Client: The target is a DUF2116 family Zn-ribbon domain-containing protein from Pedobacter, or possibly one domain of it. The binder is a 94-residue minibinder.

Target sequence: MINSITDIPKECRNCGEKNIFGRSDKKFCNDACRIDHNNKLKMEKRGDYPEFVKHITKILTSNYQVLRKLNRNAKTIVSEQQLTDLGFNFHYITSYLTIQKGDVYHFCFDQGYLKIKDNQVLLVAQPEQIKT

Starting binder: SEEDEGLSPEERERRRRIRQLRRELFDAETNDVIAEYYQRVNREEGEVLLAELGRDNEALRRQIRRIDRRLQRIRRRLQRRARELQRQLREVQQ

In silico complex, binder last:
């Protein structure tokens, strides 16, 4: 019969709530908090990112290289097919720039594009898109 | 904000000037490509219409030429603007 252990609530190591009752070794409110804490610790300890972060980063890097290969003169009109043939992935960008006319230029780092008529794409470069 | 913290008022103004010049240059260059695209569309659609309505349709030929000349003037203005912005950007960065 251990009463004194259950009388004082403890802080959850993950969320900070003072709602832990029971044995003195209980550290988390629930399994979700334990799992979240452990995932944060694994990321901090190893300096690694989840696999999807690594995968998306590789896609962004590949997209950048495709844009640079095709956009030799800061401003180039290419077909959408040329981009897809080189493996360009339109789903992932790092930033965008909306001009006053409403056109949205999408950027992988400082290399950007705007889709235009007849499956053509305007390739552009804007150094301001990588200022931190 | 973070980049501007600790800078003198003069240095903050210079940085704003550079950012403005870069933005204006981007705008001029992208507008020039857009104008070029419209020139191409006007010429290509004009040829289709002339083939459909008759190559001797002088009113249509005048309209196609008028639009082409206007777009060419816009493009020349944009190109001069881009050159001037590049000059100003070089000066501010010296």
């Amino acid at each position: 019969m251990i009463n004194s252990i259950t009388d004082i609530p403890k802080e959850c190591r993950n969320c900070g709530e003072k709602n832990i009752f029971g044995r003195s070794d209980k550290k988390f409110c629930n399994d979700a908090c334990r799992i979240d804490h452990n995932n944060k610790l694994k990321m901090e300890k190893r300096g690694d990112y989840p696999e999807f972060v690594k995968h998306i980063t590789k896609i962004l890097t590949s997209n950048y290289q495709v844009l640079r290969k095709l956009n030799r003169n800061a401003k180039t009109i290419v077909s959408e097919q040329q981009l897809t043939d080189l493996g360009f992935n339109f789903h992932y960008i790092t930033s965008y720039l909306t001009i006053q006319k409403g056109d949205v230029y999408h950027f992988c780092f400082d290399q950007g594009y705007l889709k235009i008529k007849d499956n053509q794409v305007l390739l552009v470069a804007q150094p301001e898109q990588i200022k931190t | 904000s973070e980049e501007d913290e600790g800078l003198s008022p003069e240095e903050r103004e210079r940085r704003r000037r550079i950012r403005q010049l870069r933005r204006e240059l981007f705008d001029a260059e992208t507008n020039d490509v857009i104008a070029e695209y419209y020139q191409r569309v006007n010429r290509e659609e004009g040829e289709v219409l002339l083939a459909e309505l008759g190559r001797d349709n002088e009113a249509l030929r005048r309209q196609i030429r008028r639009i082409d000349r206007r777009l060419q003037r816009i493009r020349r203005r944009l190109q001069r603007r881009a050159r001037e912005l590049q000059r100003q950007l070089r000066e501010v960065q010296q």

What is the site like?

Consultant: It is mostly a surface of strands, where the target's L97, Y105, F107, L122 and V124 offer hydrophobic and aromatic side chains. Charged and polar target residues, including K75, Q120 and E128, also take part. The binder lays its first helix across this surface. Every structure and outcome here is computed, with nothing measured experimentally.

Client: With the starting design as the current lead, what does R22K do? The binder's R22 rests against the target's E128 and forms a salt bridge with it.

Consultant: The modelled interaction holds steady, so the lead stays. K22 keeps the salt bridge, which suggests that either positive side chain can serve here.

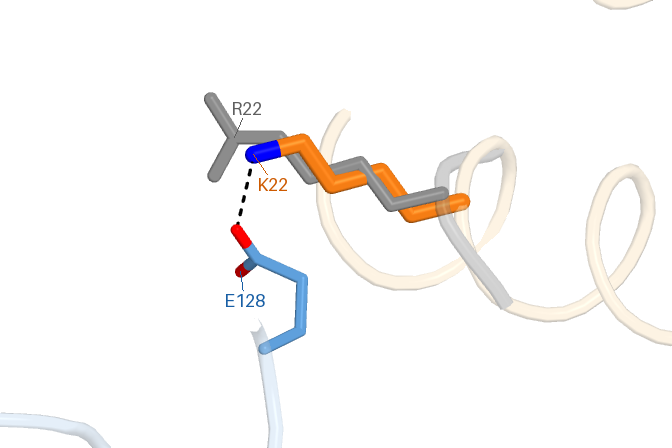
R22K beside the target's E128, with the old side chain in gray, the new one in orange and the target in blue. The close-ups each come from a single predicted structure, whose polar contacts are dashed; some don't hold up in repeat predictions, and the text doesn't count them.

Client: What about R19H with T30F? The binder's R19 only grazes the target's E128, while T30 sits against the target's Y105.

Consultant: This mutant weakens the modelled interaction and is set aside. It has no reliable predicted pose, so its contacts are unknown. Phenylalanine may be too bulky for position 30, but the effects of the swaps cannot be separated.

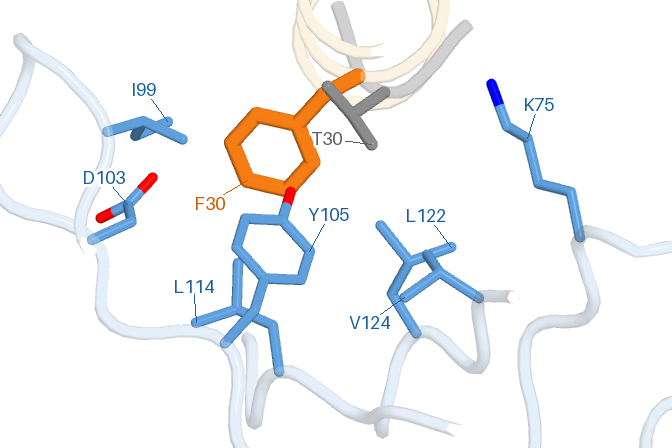
T30F among target residues including Y105, L122 and V124.

Client: And V33D with Y37M? V33 touches the target's K75, I77 and L122, and Y37 lies against its I116 and K117.

Consultant: The modelled interaction gets weaker, and no convincing pose emerges. A short, charged aspartate near hydrophobic residues could be costly, as could losing the tyrosine ring. Neither swap is kept.

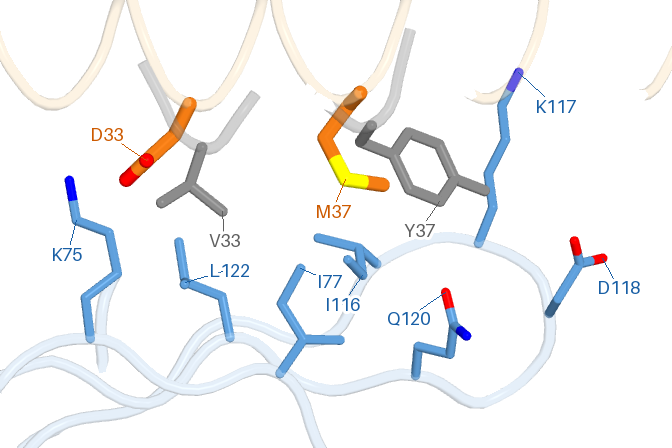
V33D and Y37M with target residues including K75, I77, I116, K117 and L122.

Client: How does E3D with E84R fare? E3, in a binder loop, brushes the target's T132. E84, in the second helix, has no consistent target contact.

Consultant: There is no real change in the modelled interaction, and the lead stands. Neither new residue settles against the target, so both probably lie outside the working interface.

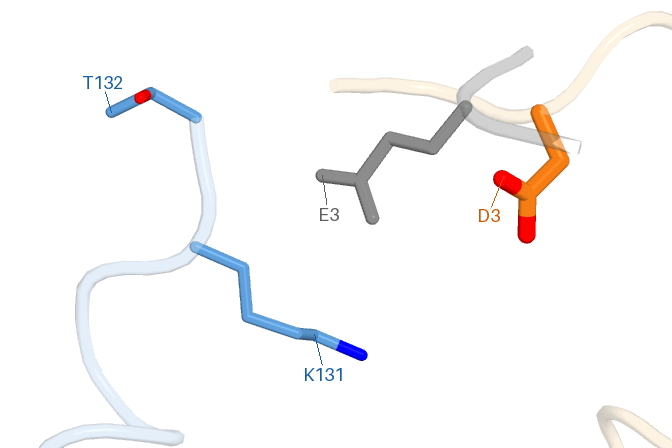
E3D near the target's K131 and T132.

Client: Take F26S with Y37D. F26 nestles among the target's L97, Y105, F107, V124 and Q126, while Y37 meets its I116 and K117.

Consultant: The result is a weaker modelled interaction, with no dependable pose, and the pair is dropped. Replacing both rings with small polar groups probably strips away useful packing, though this mutant cannot say which loss matters more.

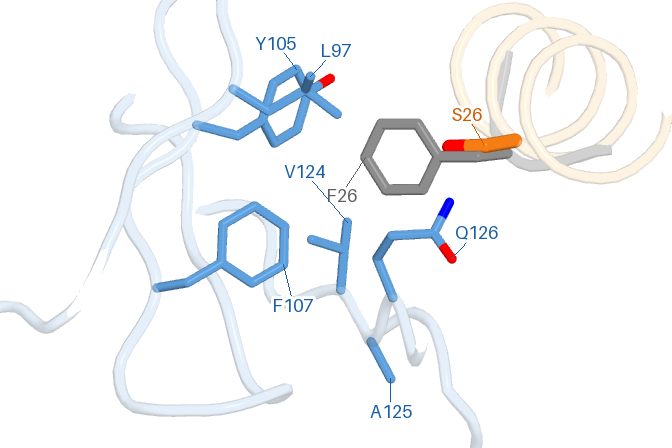
F26S amid target residues including L97, Y105, F107 and V124.

Client: What happens with E3Q alone, at the loop position that skims the target's T132?

Consultant: The modelled interaction stays about level, so the lead keeps E3. Glutamine finds no lasting partner, and the negative charge here appears dispensable.

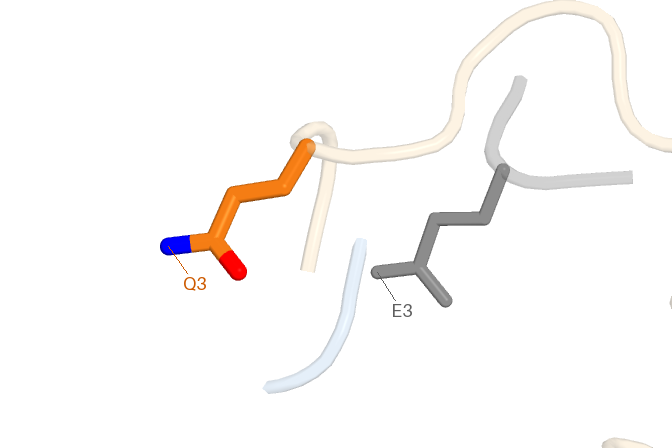
E3Q on the binder, with no target residue near enough to draw.

Client: What about V33E, replacing the valine that contacts the target's K75, I77 and L122?

Consultant: It leaves the modelled interaction much as it was and is not adopted. E33 still lies against K75 and L122, though no longer I77. Glutamate's methylene groups may supply packing while its charged tip reaches toward solvent. Position 33 evidently need not be hydrophobic.

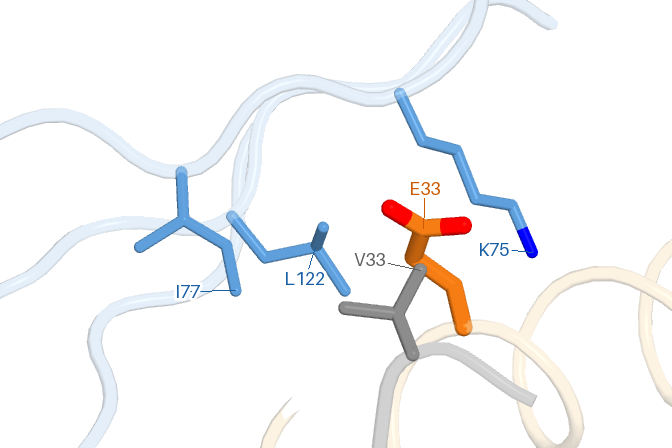
V33E with the target's K75, I77 and L122.

Client: And T30S with N31D? T30 leans on the target's Y105, and N31 makes glancing contact with its K101.

Consultant: The modelled interaction is essentially unchanged, as is the lead. S30 hydrogen-bonds to the target's K75, D31 grazes its I99, and the binder's Y37 loses its packing against the target's K117. These gains and losses may simply balance.

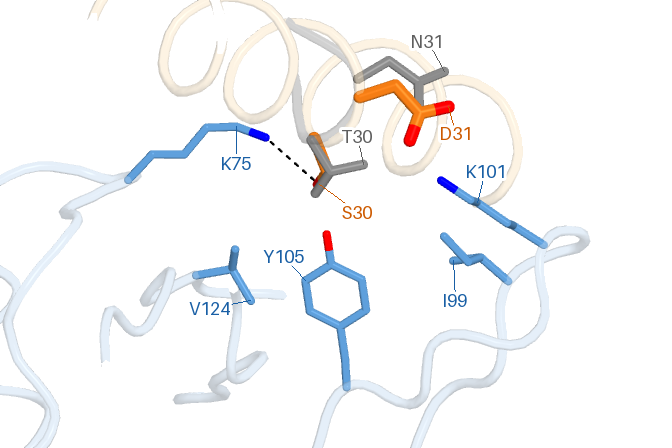
T30S and N31D with the target's K75, I99, K101, Y105 and V124.

Client: How about F26G with Y37M? That changes the ring beside the target's Y105 and F107, and the one against its I116 and K117.

Consultant: The pair makes the modelled interaction weaker and is discarded. No trustworthy pose results. Glycine would vacate the phenylalanine's space and may loosen the helix, but Y37M could contribute too.

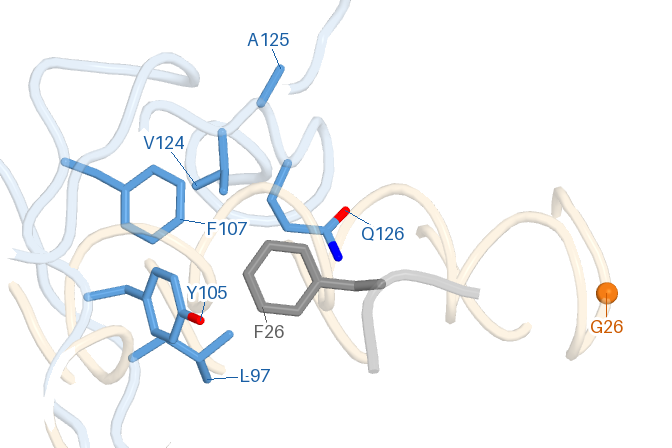
F26G with target residues including L97, Y105, F107 and Q126.

Client: What does F26M do together with E29V? F26 occupies that hydrophobic patch, and E29 has a backbone hydrogen bond with the target's K75.

Consultant: The modelled interaction weakens, leaving the pose uncertain and the lead as it is. Methionine is hydrophobic but lacks a flat aromatic face, and valine suits helices less well than glutamate. Either could be responsible.

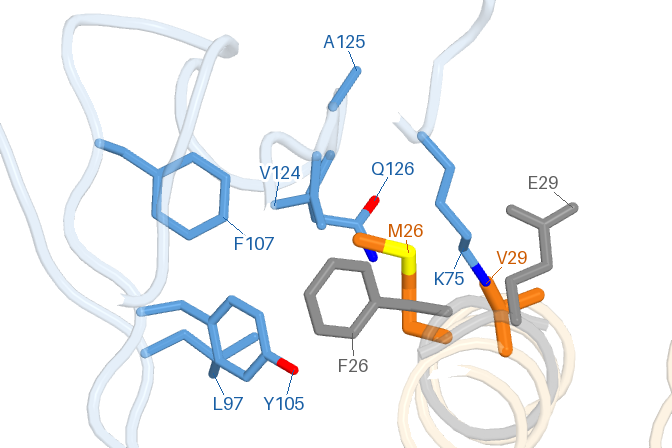
F26M and E29V with target residues including K75, Y105 and F107.

Client: And F26Q with E29D, starting from those same contacts with the patch and the target's K75?

Consultant: Here too the modelled interaction is weaker, without a clear pose, so neither swap carries forward. Glutamine's amide is probably a poor match for the patch, while aspartate may destabilize the helix. Their shares are unresolved.

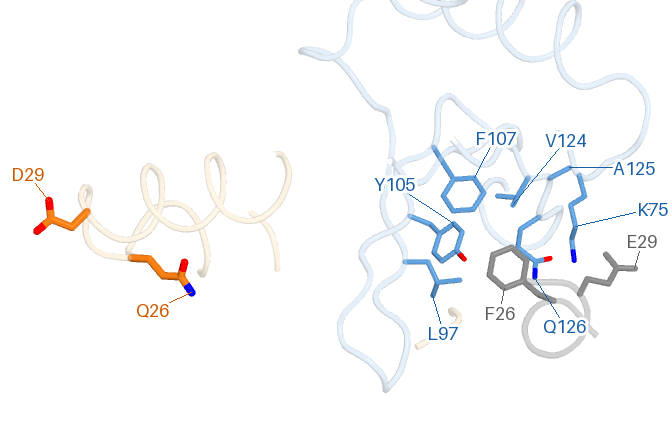
F26Q and E29D with target residues including K75, L97, Y105 and V124.

Client: R40E reverses the charge of a binder residue that hydrogen-bonds to the target's Q120. What follows?

Consultant: The strength of the modelled interaction hardly moves, and the lead retains R40. E40 has no persistent target contact, so the original hydrogen bond seems to contribute little.

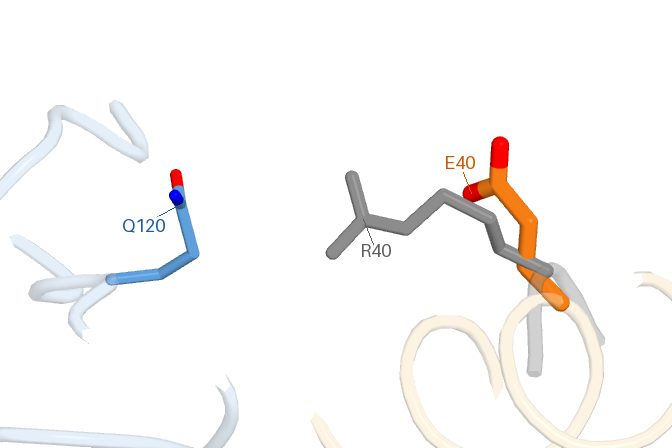
R40E near the target's Q120.

Client: What about R22M, at the arginine that pairs with the target's E128?

Consultant: The modelled interaction gets weaker, and the swap is rejected. There is no reliable pose to inspect, but methionine offers length without charge. Since lysine is tolerated, the salt bridge is probably what matters at this position in the current lead.

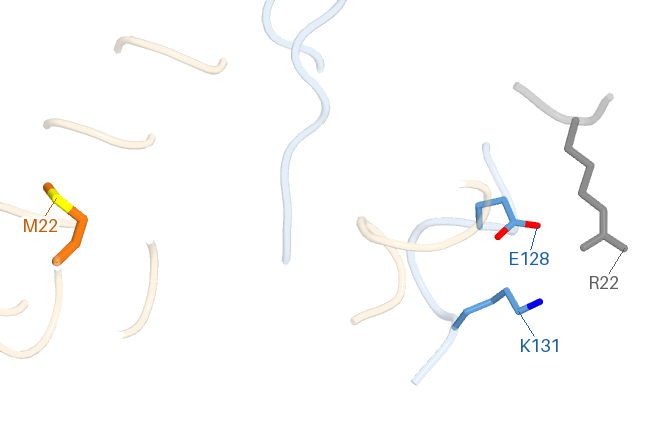
R22M with the target's E128 and K131.

Client: F26Y adds a hydroxyl to the ring among the target's L97, Y105, F107, V124 and Q126. How does it fare?

Consultant: That alone weakens the modelled interaction and leaves no credible pose, so F26 stays. The patch may lack room for the hydroxyl, or bury it without a partner. A close fit to phenylalanine would also agree with the paired mutants at this position.

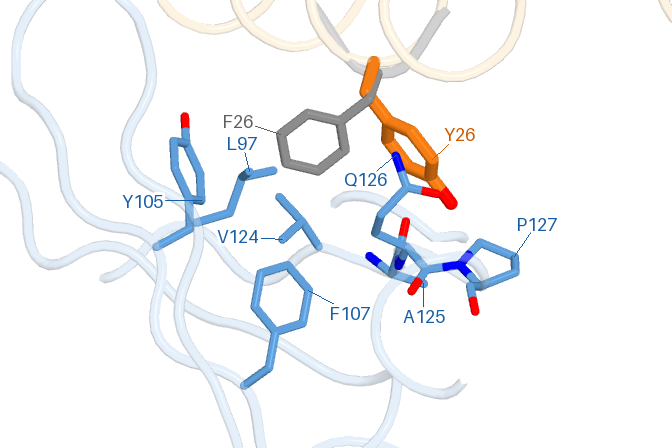
F26Y among target residues including L97, Y105, F107 and Q126.

Client: And T30Y by itself, where threonine meets the target's Y105?

Consultant: The modelled interaction comes out weaker, with the binder's placement in doubt, and the lead is unchanged. Alongside the mutant containing T30F and the tolerated one containing T30S, this suggests that a large ring does not fit here.

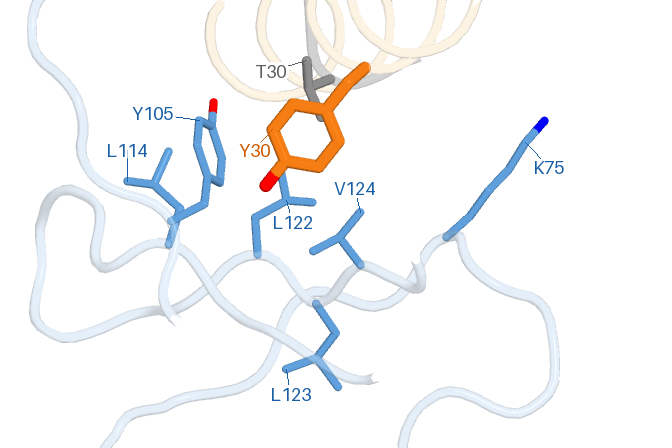
T30Y with target residues including Y105, L114, L122 and V124.

Client: What about T30N with V33Q? T30 contacts the target's Y105, and V33 its K75, I77 and L122.

Consultant: The modelled interaction gets much stronger, and this mutant becomes the current lead. N30 hydrogen-bonds to Y105 and rests against L122, while Q33 keeps contact with K75. The pose shifts, and the binder's D27 now hydrogen-bonds to Y105 too. D27 also presses against the target's D103 despite their like charges, and the binder's Y37 stops packing against the target's K117.

A compact amide at position 30 may satisfy the tyrosine's hydroxyl without crowding it, with the new hydrogen bonds outweighing the repulsion. Still, neither swap appears alone, so the credit belongs to the pair.

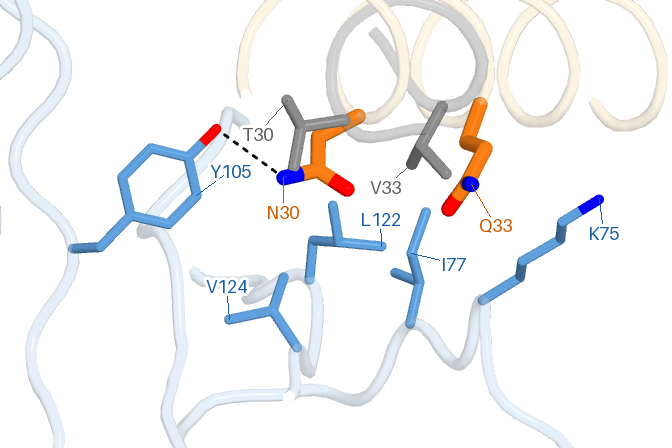
T30N and V33Q with the target's K75, I77, Y105, L122 and V124.

Client: In this lead, Y37 lies against the target's I77 and Q120 and hydrogen-bonds to Q120. What does Y37H do?

Consultant: It makes the modelled interaction far weaker, so Y37 is retained. No dependable pose remains. Histidine's smaller, more polar ring probably cannot reproduce both the packing and the reach of tyrosine's hydroxyl. The earlier mutants with methionine or aspartate here also fit a need for tyrosine.

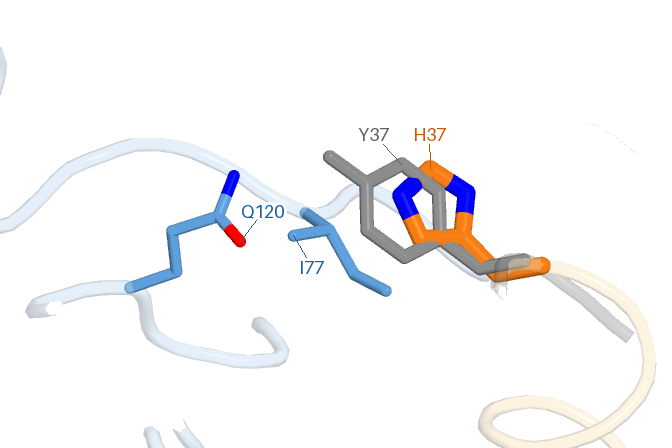
Y37H beside the target's I77 and Q120.

Client: And R23N, where the binder's arginine rests on the target's L97?

Consultant: The modelled interaction strengthens, making this mutant the current lead. N23 keeps the L97 contact and adds a hydrogen bond to the target's Q126. The shorter side chain plausibly holds its amide at a suitable distance, with less flexibility to lose on binding.

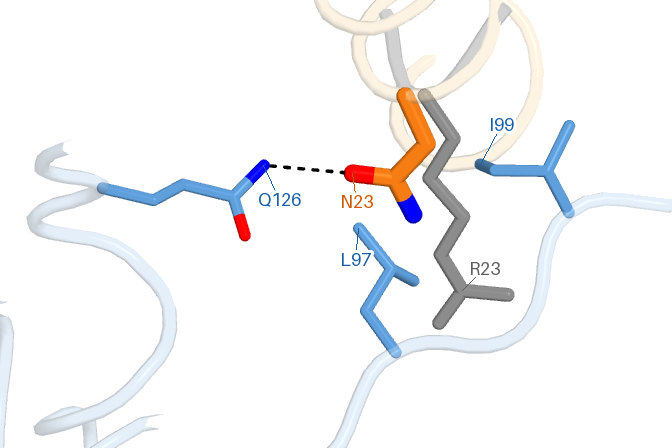
R23N with the target's L97, I99 and Q126.

Client: Which design is best overall?

Consultant: The one carrying R23N, T30N and V33Q. Its modelled interaction is much stronger than the starting design's, and its interface is predicted with confidence.

Final binder: SEEDEGLSPEERERRRRIRQLRNELFDAENNDQIAEYYQRVNREEGEVLLAELGRDNEALRRQIRRIDRRLQRIRRRLQRRARELQRQLREVQQ

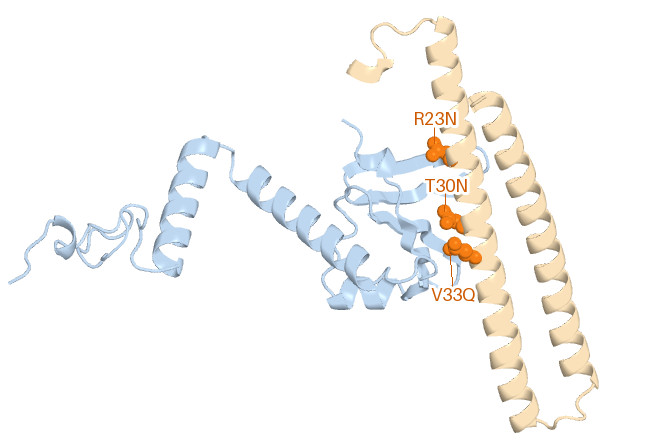
The whole final complex, with the target in pale blue, the binder in pale orange and the side chains that differ from the start as orange spheres.

Client: So what does this target want from a binder?

Consultant: The predictions favor a helix with aromatic anchors and compact polar neighbors. The anchors are phenylalanine at binder position 26, among the target's L97, Y105, F107 and V124, and tyrosine at 37, against its I77 and Q120. Asparagine is favored at 23, reaching the target's Q126. So is the combination of asparagine at 30 and glutamine at 33, in which the binder's N30 and D27 both hydrogen-bond to the target's Y105.

Other contacts support the final model, though their individual worth is untested. The binder's D27 forms a salt bridge with the target's K101, and N31 hydrogen-bonds to the target's D103. The binder's I34 covers the target's I116 and L122, and Y38 meets the target's K117.

A positive residue at binder position 22 is favored in the starting pose, although it is not among the final contacts. The swaps at 3, 40 and 84 make little predicted difference. The predictions argue against bulky rings at 30 and against replacing either anchor, even with another aromatic residue such as tyrosine at 26 or histidine at 37.